Antibody Fv variants against a glutaredoxin-like domain (DUF836)

Target, the glutaredoxin-like domain: MIRLRLYTTLGCHLCERQESLLALLLQSDYNLEKIEISDDEALIERYGVRIPVLADEAGEELDRGFEPPRLAAWLAERHWLDEAAWQRLNAGESEPREEERKPSGPRPAGRRYLL

Starting Fv: VH: QVQLVQSGAEVKKPGASVKVSCKASGYNFLFYYTEWVRQAPRQGLEWMGEIYGLTGSTRLNQKFKDRVTMTRDTSTSTVYMELSSLRSEDTAVYYCARHSYDDAPDYWGQGTLVTVSS VL: DIVMTQTPLSLSVTPGQPASISCRSSQSLLFLLGKYRLYWYLHKPGQPPQLLIYEASKRASGVPDRFSGSGSGTDFTLKISRVEAEDVGVYYCMQNLQGPYTFGGGTKVEIK

Structure prediction before any mutation:
């Protein structure tokens, strides 16, 4: 089972964006622990200007994981990327719909915009 | 270039519904929240709610929660705001705006005048 | 809801003179570590609102440097160092720290 932590706070649109991308791009079932940082001075000091920050069990962190190519690369390095979902998103012909669901089981249960 | 193009002006009777469209181009709207804001004549700006392009998830101003529906069509890069049970006080210009990564509504549609008259 | 109170309701300014607009919120708009969820817009007749200032003090792209924002906590100010004819319109502060997002009542700026 993939285990992830997301350092976040209420009202963080980028954090919600990253959570949605995780659900789309992870190839298998996962556990996401969302860590609210606003009540902890040490967490605010470490993460406050960086949120959202995604971390794996080894403690390796990803900043700006709301950028789809960055998240996809980070997941691919770990063999967690749903390659088919990523290809559909990255092709620019987006077909994610309201009913899109995270992948399940051992199948892929789990693409960037510049200004 | 980033652009939001809204549907044309509408005249409605009290009790009817209106559905305003907002077509995004020049960016991938799936990765952005789109805000809806209105301004009644001689009034200030009023936030109605927002929708996330990828999931269709919404947050709505409680004032409108039972009368407003926000949806999107991913194949046409278009967001919609539908306001039902219209009243004369719903006469306003309705705007869509992109919620930027700096958490600011930065690019706005041209506005859609909705007139509710008996 | 966070209430946003703007003063004054209107300003009549001689061209080339400074203008100052105050916005007060009913609670602190501090998000985290010096980031304030406070924004300033200019709404000219016949145009959509234009973002001037984000995060209380940062100018949006293309906004002239005669516009500046300042403030912290609950008390914020927009200043125009030299008002020009193109600056006429209604100025709004806005918060998006907490839903519903709310705007100030507006400050109409006119040229004398």
């Amino acid at each position: 089972m993939i285990r992830l932590r997301l350092y976040t706070t209420l009202g963080c649109h980028l954090c919600e964006r990253q959570e949605s991308l995780l659900a789309l791009l992870l190839q298998s079932d996962y556990n996401l622990e969302k860590i609210e940082i606003s009540d902890d001075e040490a967490l605010i000091e470490r993460y406050g200007v960086r949120i959202p920050v995604l971390a794996d069990e080894a403690g390796e962190e990803l900043d700006r994981g709301f950028e789809p190519p960055r998240l996809a690369a980070w997941l691919a390095e770990r063999h967690w990327l749903d390659e088919a979902a990523w290809q559909r998103l990255n092709a620019g012909e987006s077909e994610p719909r309201e009913e899109e669901r995270k992948p399940s089981g051992p199948r892929p249960a789990g693409r960037r915009y510049l200004l | 270039q980033v652009q939001l193009v809204q549907s044309g002006a509408e005249v409605k009777k009290p009790g009817a519904s209106v559905k305003v469209s907002c077509k995004a181009s020049g960016y991938n709207f799936l990765f952005y929240y789109t805000e809806w804001v209105r301004q009644a004549p001689r009034q200030g700006l009023e936030w109605m709610g927002e929708i996330y392009g990828l999931t269709g998830s919404t947050r709505l101003n409680q004032k409108f929660k039972d009368r407003v529906t926000m949806t999107r069509d991913t194949s046409t890069s278009t967001v919609y705001m539908e306001l039902s049970s219209l009243r004369s006080e719903d006469t306003a210009v309705y705007y869509c705006a992109r919620h930027s990564y700096d958490d600011a509504p930065d690019y706005w549609g041209q506005g859609t005048l909705v007139t509710v008259s008996s | 809801d966070i209430v946003m109170t703007q003063t004054p309701l209107s300003l009549s300014v001689t061209p080339g003179q400074p203008a100052s607009i105050s916005c007060r919120s009913s609670q602190s708009l501090l998000f985290l570590l010096g980031k304030y969820r406070l924004y300033w817009y200019l709404h000219k007749p016949g145009q959509p609102p234009q973002l001037l200032i984000y995060e209380a003090s940062k100018r949006a792209s293309g906004v002239p440097d005669r516009f500046s924002g300042s403030g912290s906590g609950t008390d914020f100010t927009l200043k125009i160092s030299r008002v020009e004819a193109e600056d006429v319109g209604v100025y709004y502060c806005m918060q998006n720290l907490q839903g519903p997002y709310t705007f100030g009542g507006g400050t109409k700026v006119e040229i004398k």

Residues are numbered sequentially along each chain. Antibody residues carry the prefix VH or VL, and residues without one belong to the target. All structures and outcomes described here were computed, and none was measured at the bench.

The site centred on the helical residues H13, E16 and R17, which the starting Fv met mainly with its VH loops. Those loops also reached L21, L24, F66, P68 and L89, while CDR-L1 lay over a patch including T9, I37, I44 and I51. Each design was made from, and compared with, the best one so far, called the template.

The first design carried VH D103->T in CDR-H3, where the aspartate only grazed H13. Against the template, predicted binding was worse. The variant could not be placed reliably on the target, so any role for the lost negative charge near H13 remained a guess.

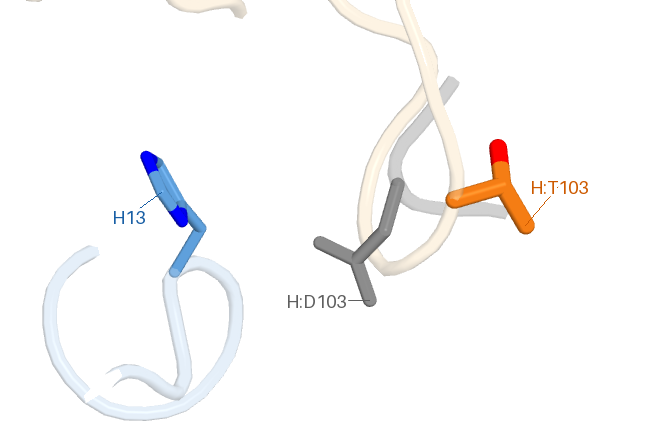
VH D103->T overlaid on the template's pose, with the old side chain in gray, the new one in orange and the target's H13 in blue. Only one of the repeated predictions is pictured each time, with dashes for its possible hydrogen bonds; some don't hold up in repeat predictions, and the text doesn't count them.

VH L30->T changed a CDR-H1 leucine that had no consistent contact with the target. Predicted affinity after this mutation was reduced. No dependable complex emerged, and the contacts did not explain the loss.

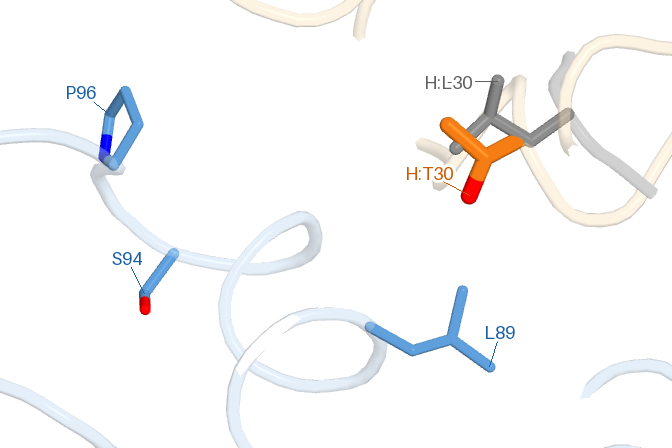
VH L30->T, shown with L89, S94 and P96.

VH T55->V replaced a CDR-H2 threonine that brushed S20. The computed verdict was a gain, and this design became the template. The Fv shifted on the target, although valine made the same marginal contact. The two side chains are alike in shape, with a methyl in place of a hydroxyl, so this edge of the site may prefer a small nonpolar group.

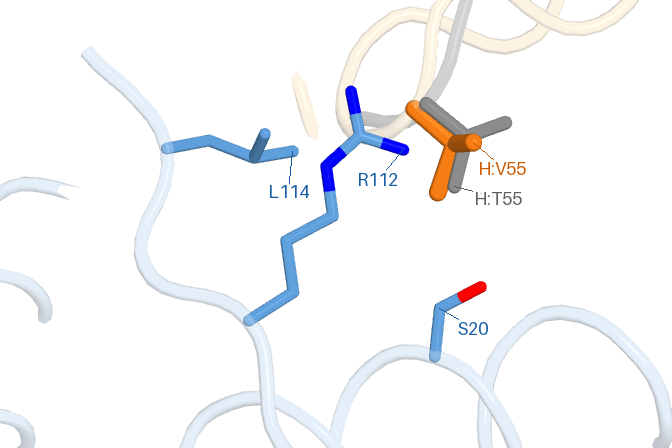
VH T55->V with S20, R112 and L114, the earlier Fv overlaid on the new pose.

VH Y27->N removed a CDR-H1 ring that lay just within reach of E95. After this mutation, the Fv was expected to lose affinity relative to the template. Its position on the target was uncertain. So faint a contact hardly accounted for the result, and the tyrosine may instead have supported the loop.

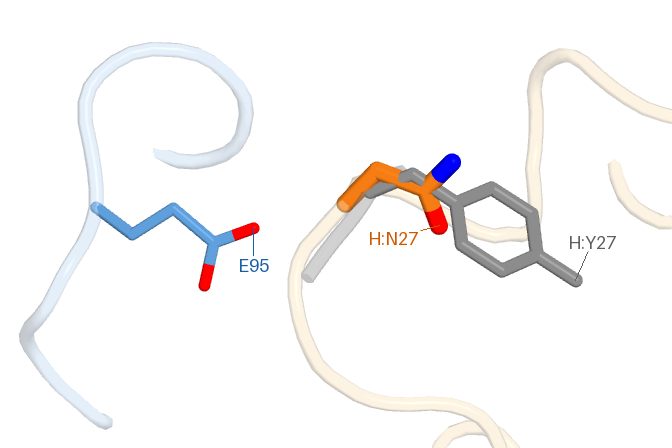
VH Y27->N overlaid on the template's pose, with E95.

VL L33->R put a charged residue into CDR-L1, where leucine had rested against I44, G48 and V49. This variant's modelled binding was stronger than the template's, and the mutation was carried forward. In a shifted pose, arginine lay against I44 and E45, forming a salt bridge with E45 and a hydrogen bond to its backbone. Its long stem probably preserved some nonpolar packing while its charged tip reached the acidic rim of the patch.

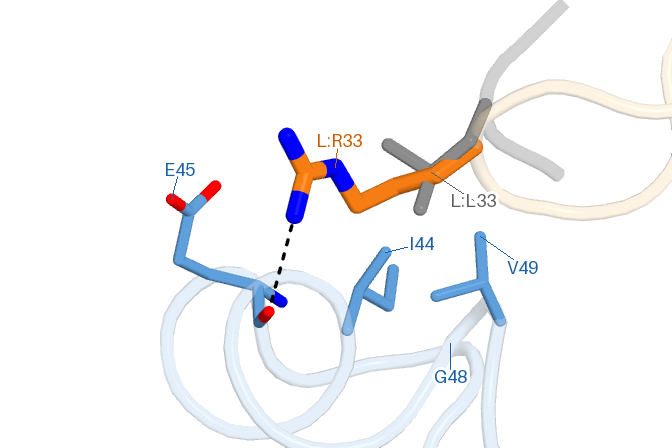
VL L33->R, shown with I44, E45, G48 and V49.

VH V55->K returned to the CDR-H2 position that skimmed S20. Under this mutation, predicted binding was worse. The pose moved, and lysine gained no more than the same light touch. With valine ahead of both threonine and lysine, a compact hydrophobic residue seemed the best fit.

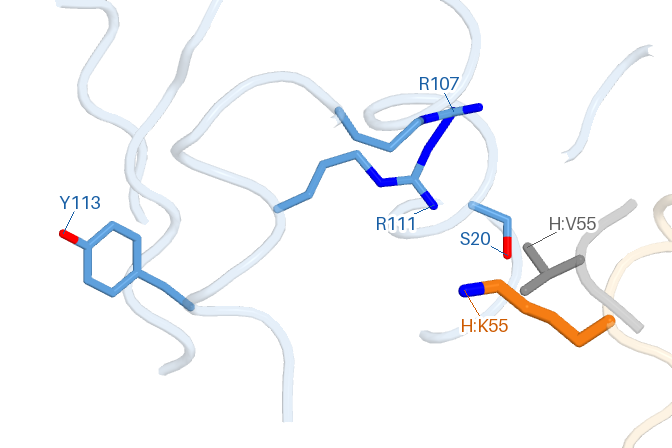
VH V55->K, shown with S20, R107, R111 and Y113.

VH Y101->W enlarged a CDR-H3 aromatic that sat against R17 and F66. Compared with the template, the prediction was far worse. No trustworthy pose was obtained. The bulkier indole may not have fitted the space that tyrosine occupied, even though both are aromatic.

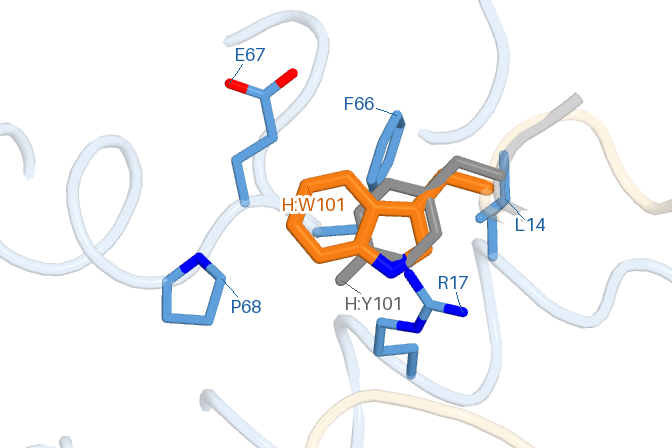
VH Y101->W, shown with L14, R17, F66, E67 and P68.

VH H99->L exchanged a CDR-H3 histidine that leaned on H13. Computed affinity improved, and the design became the template. Leucine kept the contact with H13, and as the Fv resettled, VH D103 gained a hydrogen bond to H13 while VL R33 lost its bond to the E45 backbone. A nonpolar neighbour may have seated the target's imidazole better among its polar partners.

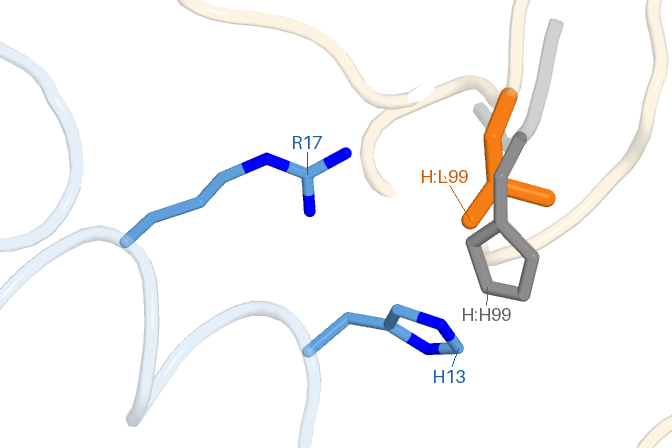
VH H99->L, shown with H13 and R17.

VH N28->I replaced a CDR-H1 asparagine that hydrogen-bonded to the backbone of L89. The predicted verdict was a loss. Isoleucine found no lasting contact, and in the altered pose VL F31 traded I51 for G11 while VL L32 left S38. The likely cause was the missing amide, whose hydrogen bond a hydrocarbon side chain cannot supply.

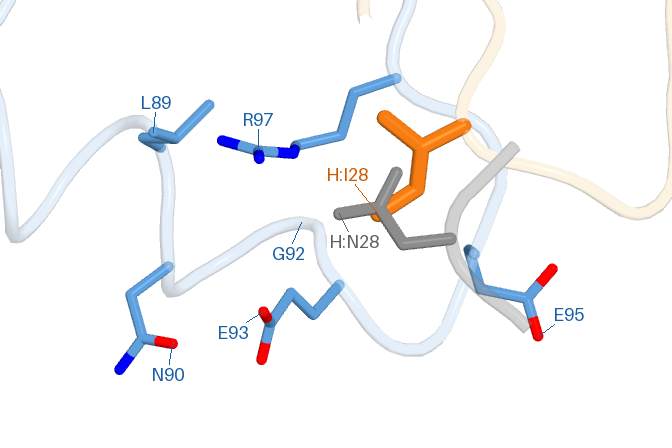
VH N28->I, shown with L89, N90, G92, E93, E95 and R97.

VH D103->G removed the side chain that by now hydrogen-bonded to H13. Afterwards, the Fv was expected to have lower affinity than the template. The pose changed, and glycine made no stable contact. Since threonine had also fared worse here, the carboxylate probably mattered, whether as a partner for H13 or as support for the loop.

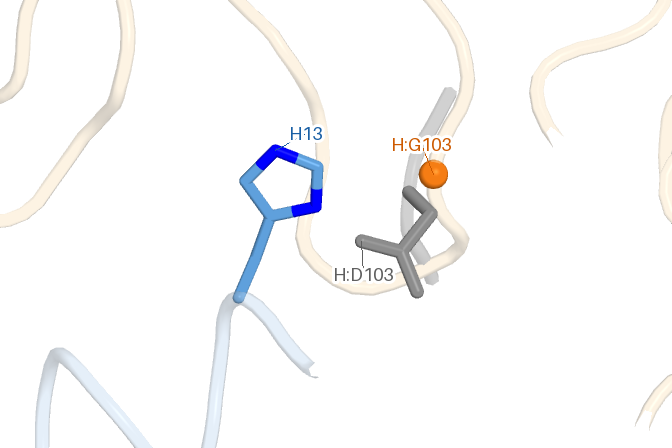
VH D103->G, shown with H13.

VH Y32->N shortened a CDR-H1 residue in glancing contact with R17. Modelled binding of this variant was far weaker than the template's. Asparagine still grazed R17, but the Fv moved, parting VH L54 from S20, VL F31 from I51 and VL L32 from S38. Such scattered losses suggested that the ring helped hold the binding surface in shape.

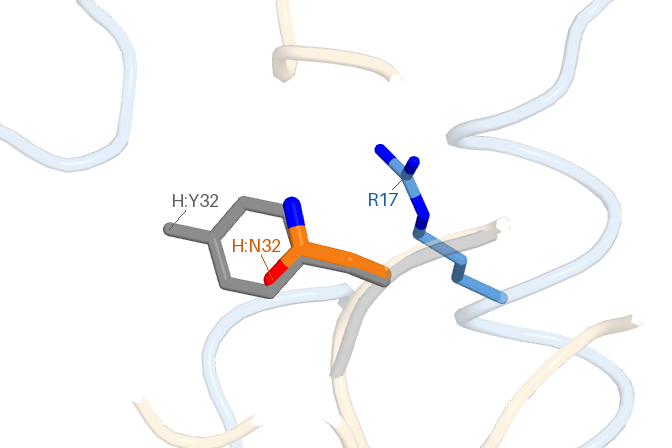
VH Y32->N with R17, the earlier Fv overlaid on the new pose.

VH Y32->F + VH E50->K altered that same tyrosine near R17, along with a CDR-H2 glutamate that pressed against H13 and hydrogen-bonded to it. Under the pair, predicted binding was far worse. The complex could not be modelled with confidence. Reversing a charge beside H13 was a plausible cause, but neither mutation was tried alone.

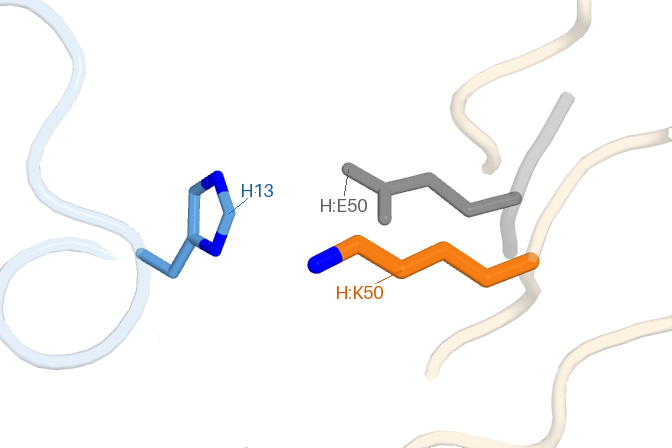
VH E50->K, shown with H13.

VH N28->L again replaced the asparagine bonded to the L89 backbone. Set against the template, it was predicted to bind worse. Leucine held no steady contact, and the shifted pose separated VL F31 from I51. Branching the side chain differently from isoleucine apparently did not make up for the hydrogen bond.

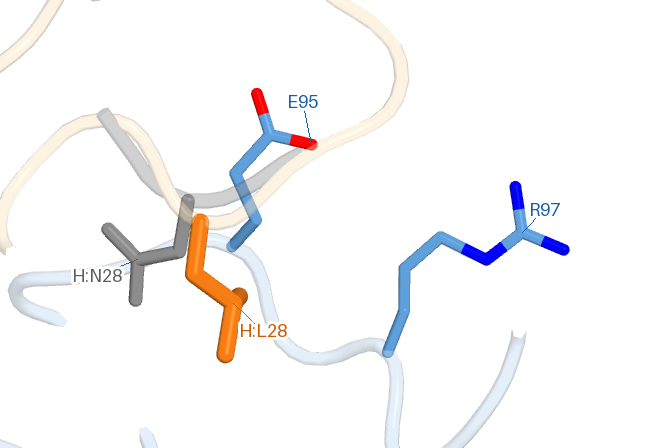
VH N28->L with E95 and R97, the earlier Fv overlaid on the new pose.

VH Y33->S changed a CDR-H1 tyrosine that lay across H13 and R17 and hydrogen-bonded to E16. Expected affinity was reduced. Serine bonded to R17 in a new pose, and VH Y101 reached E67 but left L14. VH F31 also lost its backbone bond to R17, and VH E50 its packing against H13. A small hydroxyl side chain seemed unable to replace a ring that spanned the centre of the site.

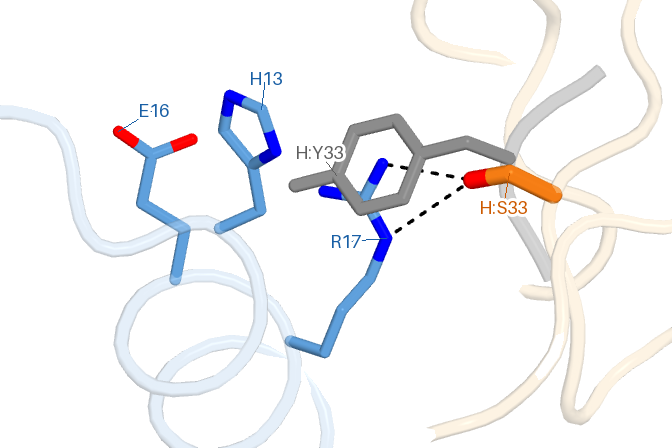
VH Y33->S, shown with H13, E16 and R17.

VH N28->Y put an aromatic in place of the amide bonded to the L89 backbone. The computed verdict was a loss. Tyrosine lay along G92, E93 and E95, and the Fv shifted so that VL R33 gained G48 and V49, while VL F31 lost I51 and VL L32 lost S38. Every replacement for VH N28 gave up both the L89 bond and the contact of VL F31 with I51, suggesting that the asparagine helped orient the whole Fv.

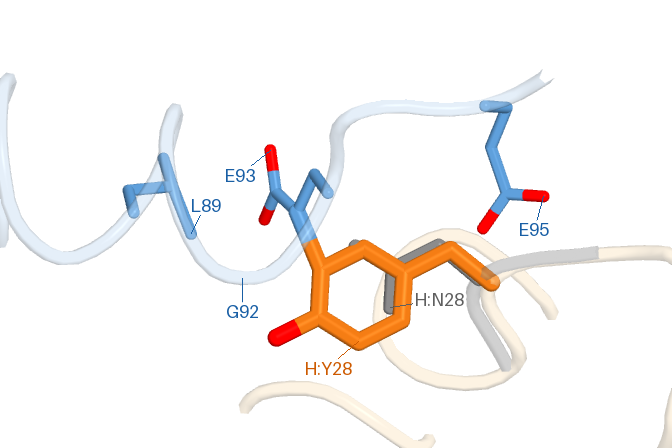
VH N28->Y with L89, G92, E93 and E95, the earlier Fv overlaid on the new pose.

VH P105->F + VL Y101->F changed a CDR-H3 proline with no regular target contact and a CDR-L3 tyrosine that hydrogen-bonded to H13. After both mutations, the Fv was predicted to gain affinity, and it became the template. The pose shifted and VL F101 rested against H13, while VH F105 still had no consistent contact. Nonpolar packing at H13 or a change in CDR-H3 shape could have been responsible, and the two could not be separated.

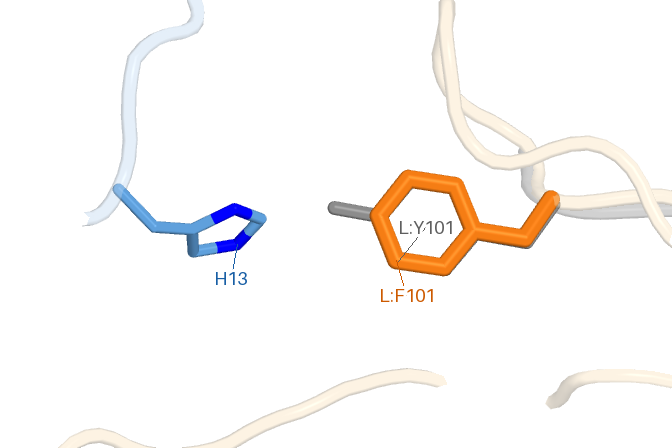
VL Y101->F, shown with H13.

VH L30->N + VH Y32->N replaced a leucine that by now nestled against L89, G92 and S94, and the tyrosine at the fringe of R17. This variant's predicted binding was weaker than the template's. In the shifted complex, VH N30 bonded to the S94 backbone, VH N32 brushed R17 and VH F31 gained L21, but VH N28 lost its bond to L89. Both positions had already fared poorly with smaller polar residues, so either mutation may have contributed.

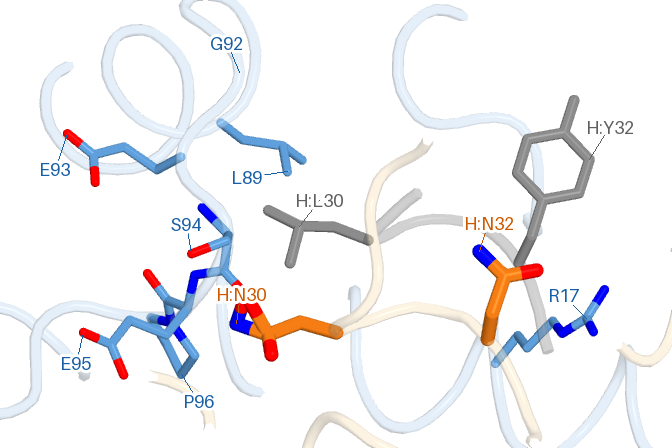
VH L30->N + VH Y32->N, shown with R17, L89 and the stretch from G92 to P96.

The best design overall carried VH T55->V + VH H99->L + VH P105->F + VL L33->R + VL Y101->F. It was predicted to bind far better than the starting Fv, and its interface was modelled with confidence.

Final Fv: VH: QVQLVQSGAEVKKPGASVKVSCKASGYNFLFYYTEWVRQAPRQGLEWMGEIYGLVGSTRLNQKFKDRVTMTRDTSTSTVYMELSSLRSEDTAVYYCARLSYDDAFDYWGQGTLVTVSS VL: DIVMTQTPLSLSVTPGQPASISCRSSQSLLFLRGKYRLYWYLHKPGQPPQLLIYEASKRASGVPDRFSGSGSGTDFTLKISRVEAEDVGVYYCMQNLQGPFTFGGGTKVEIK

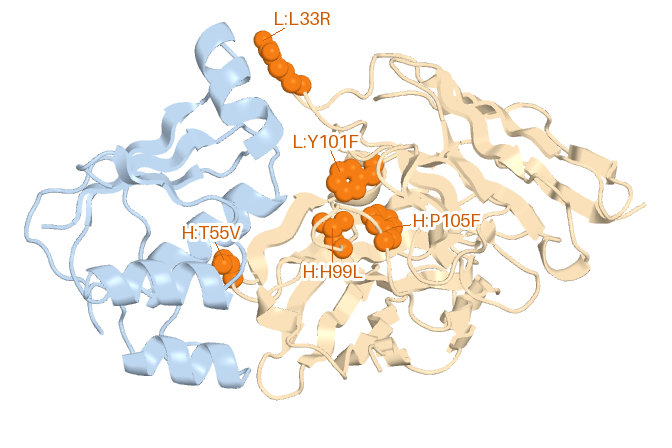
The whole final complex, with the target in pale blue, the Fv in pale orange and the side chains that differ from the start as orange spheres.

The predictions favored surrounding H13 with acidic hydrogen-bond partners, VH E50 and VH D103, and with nonpolar surfaces from VH L99, VH Y33 and VL F101, the last tested only together with VH F105. Nearby, VH Y33 and VH R59 engaged E16, and VH Y101 covered L14, R17 and F66. On the flanks, the predictions preferred an amide at VH 28 for the L89 backbone, leucine at VH 30 and a small hydrophobic residue at VH 55. They also preferred arginine at VL 33, which in the final model lay against I44 and E45 and formed its salt bridge with E41.

The predictions disfavored tryptophan at VH 101, lysine at VH 55, hydrophobic or aromatic replacements for VH N28, and removal of the acids around H13. They also argued against exchanging the tyrosines at VH 27, VH 32 and VH 33 for small polar residues, even where the ring scarcely met the target.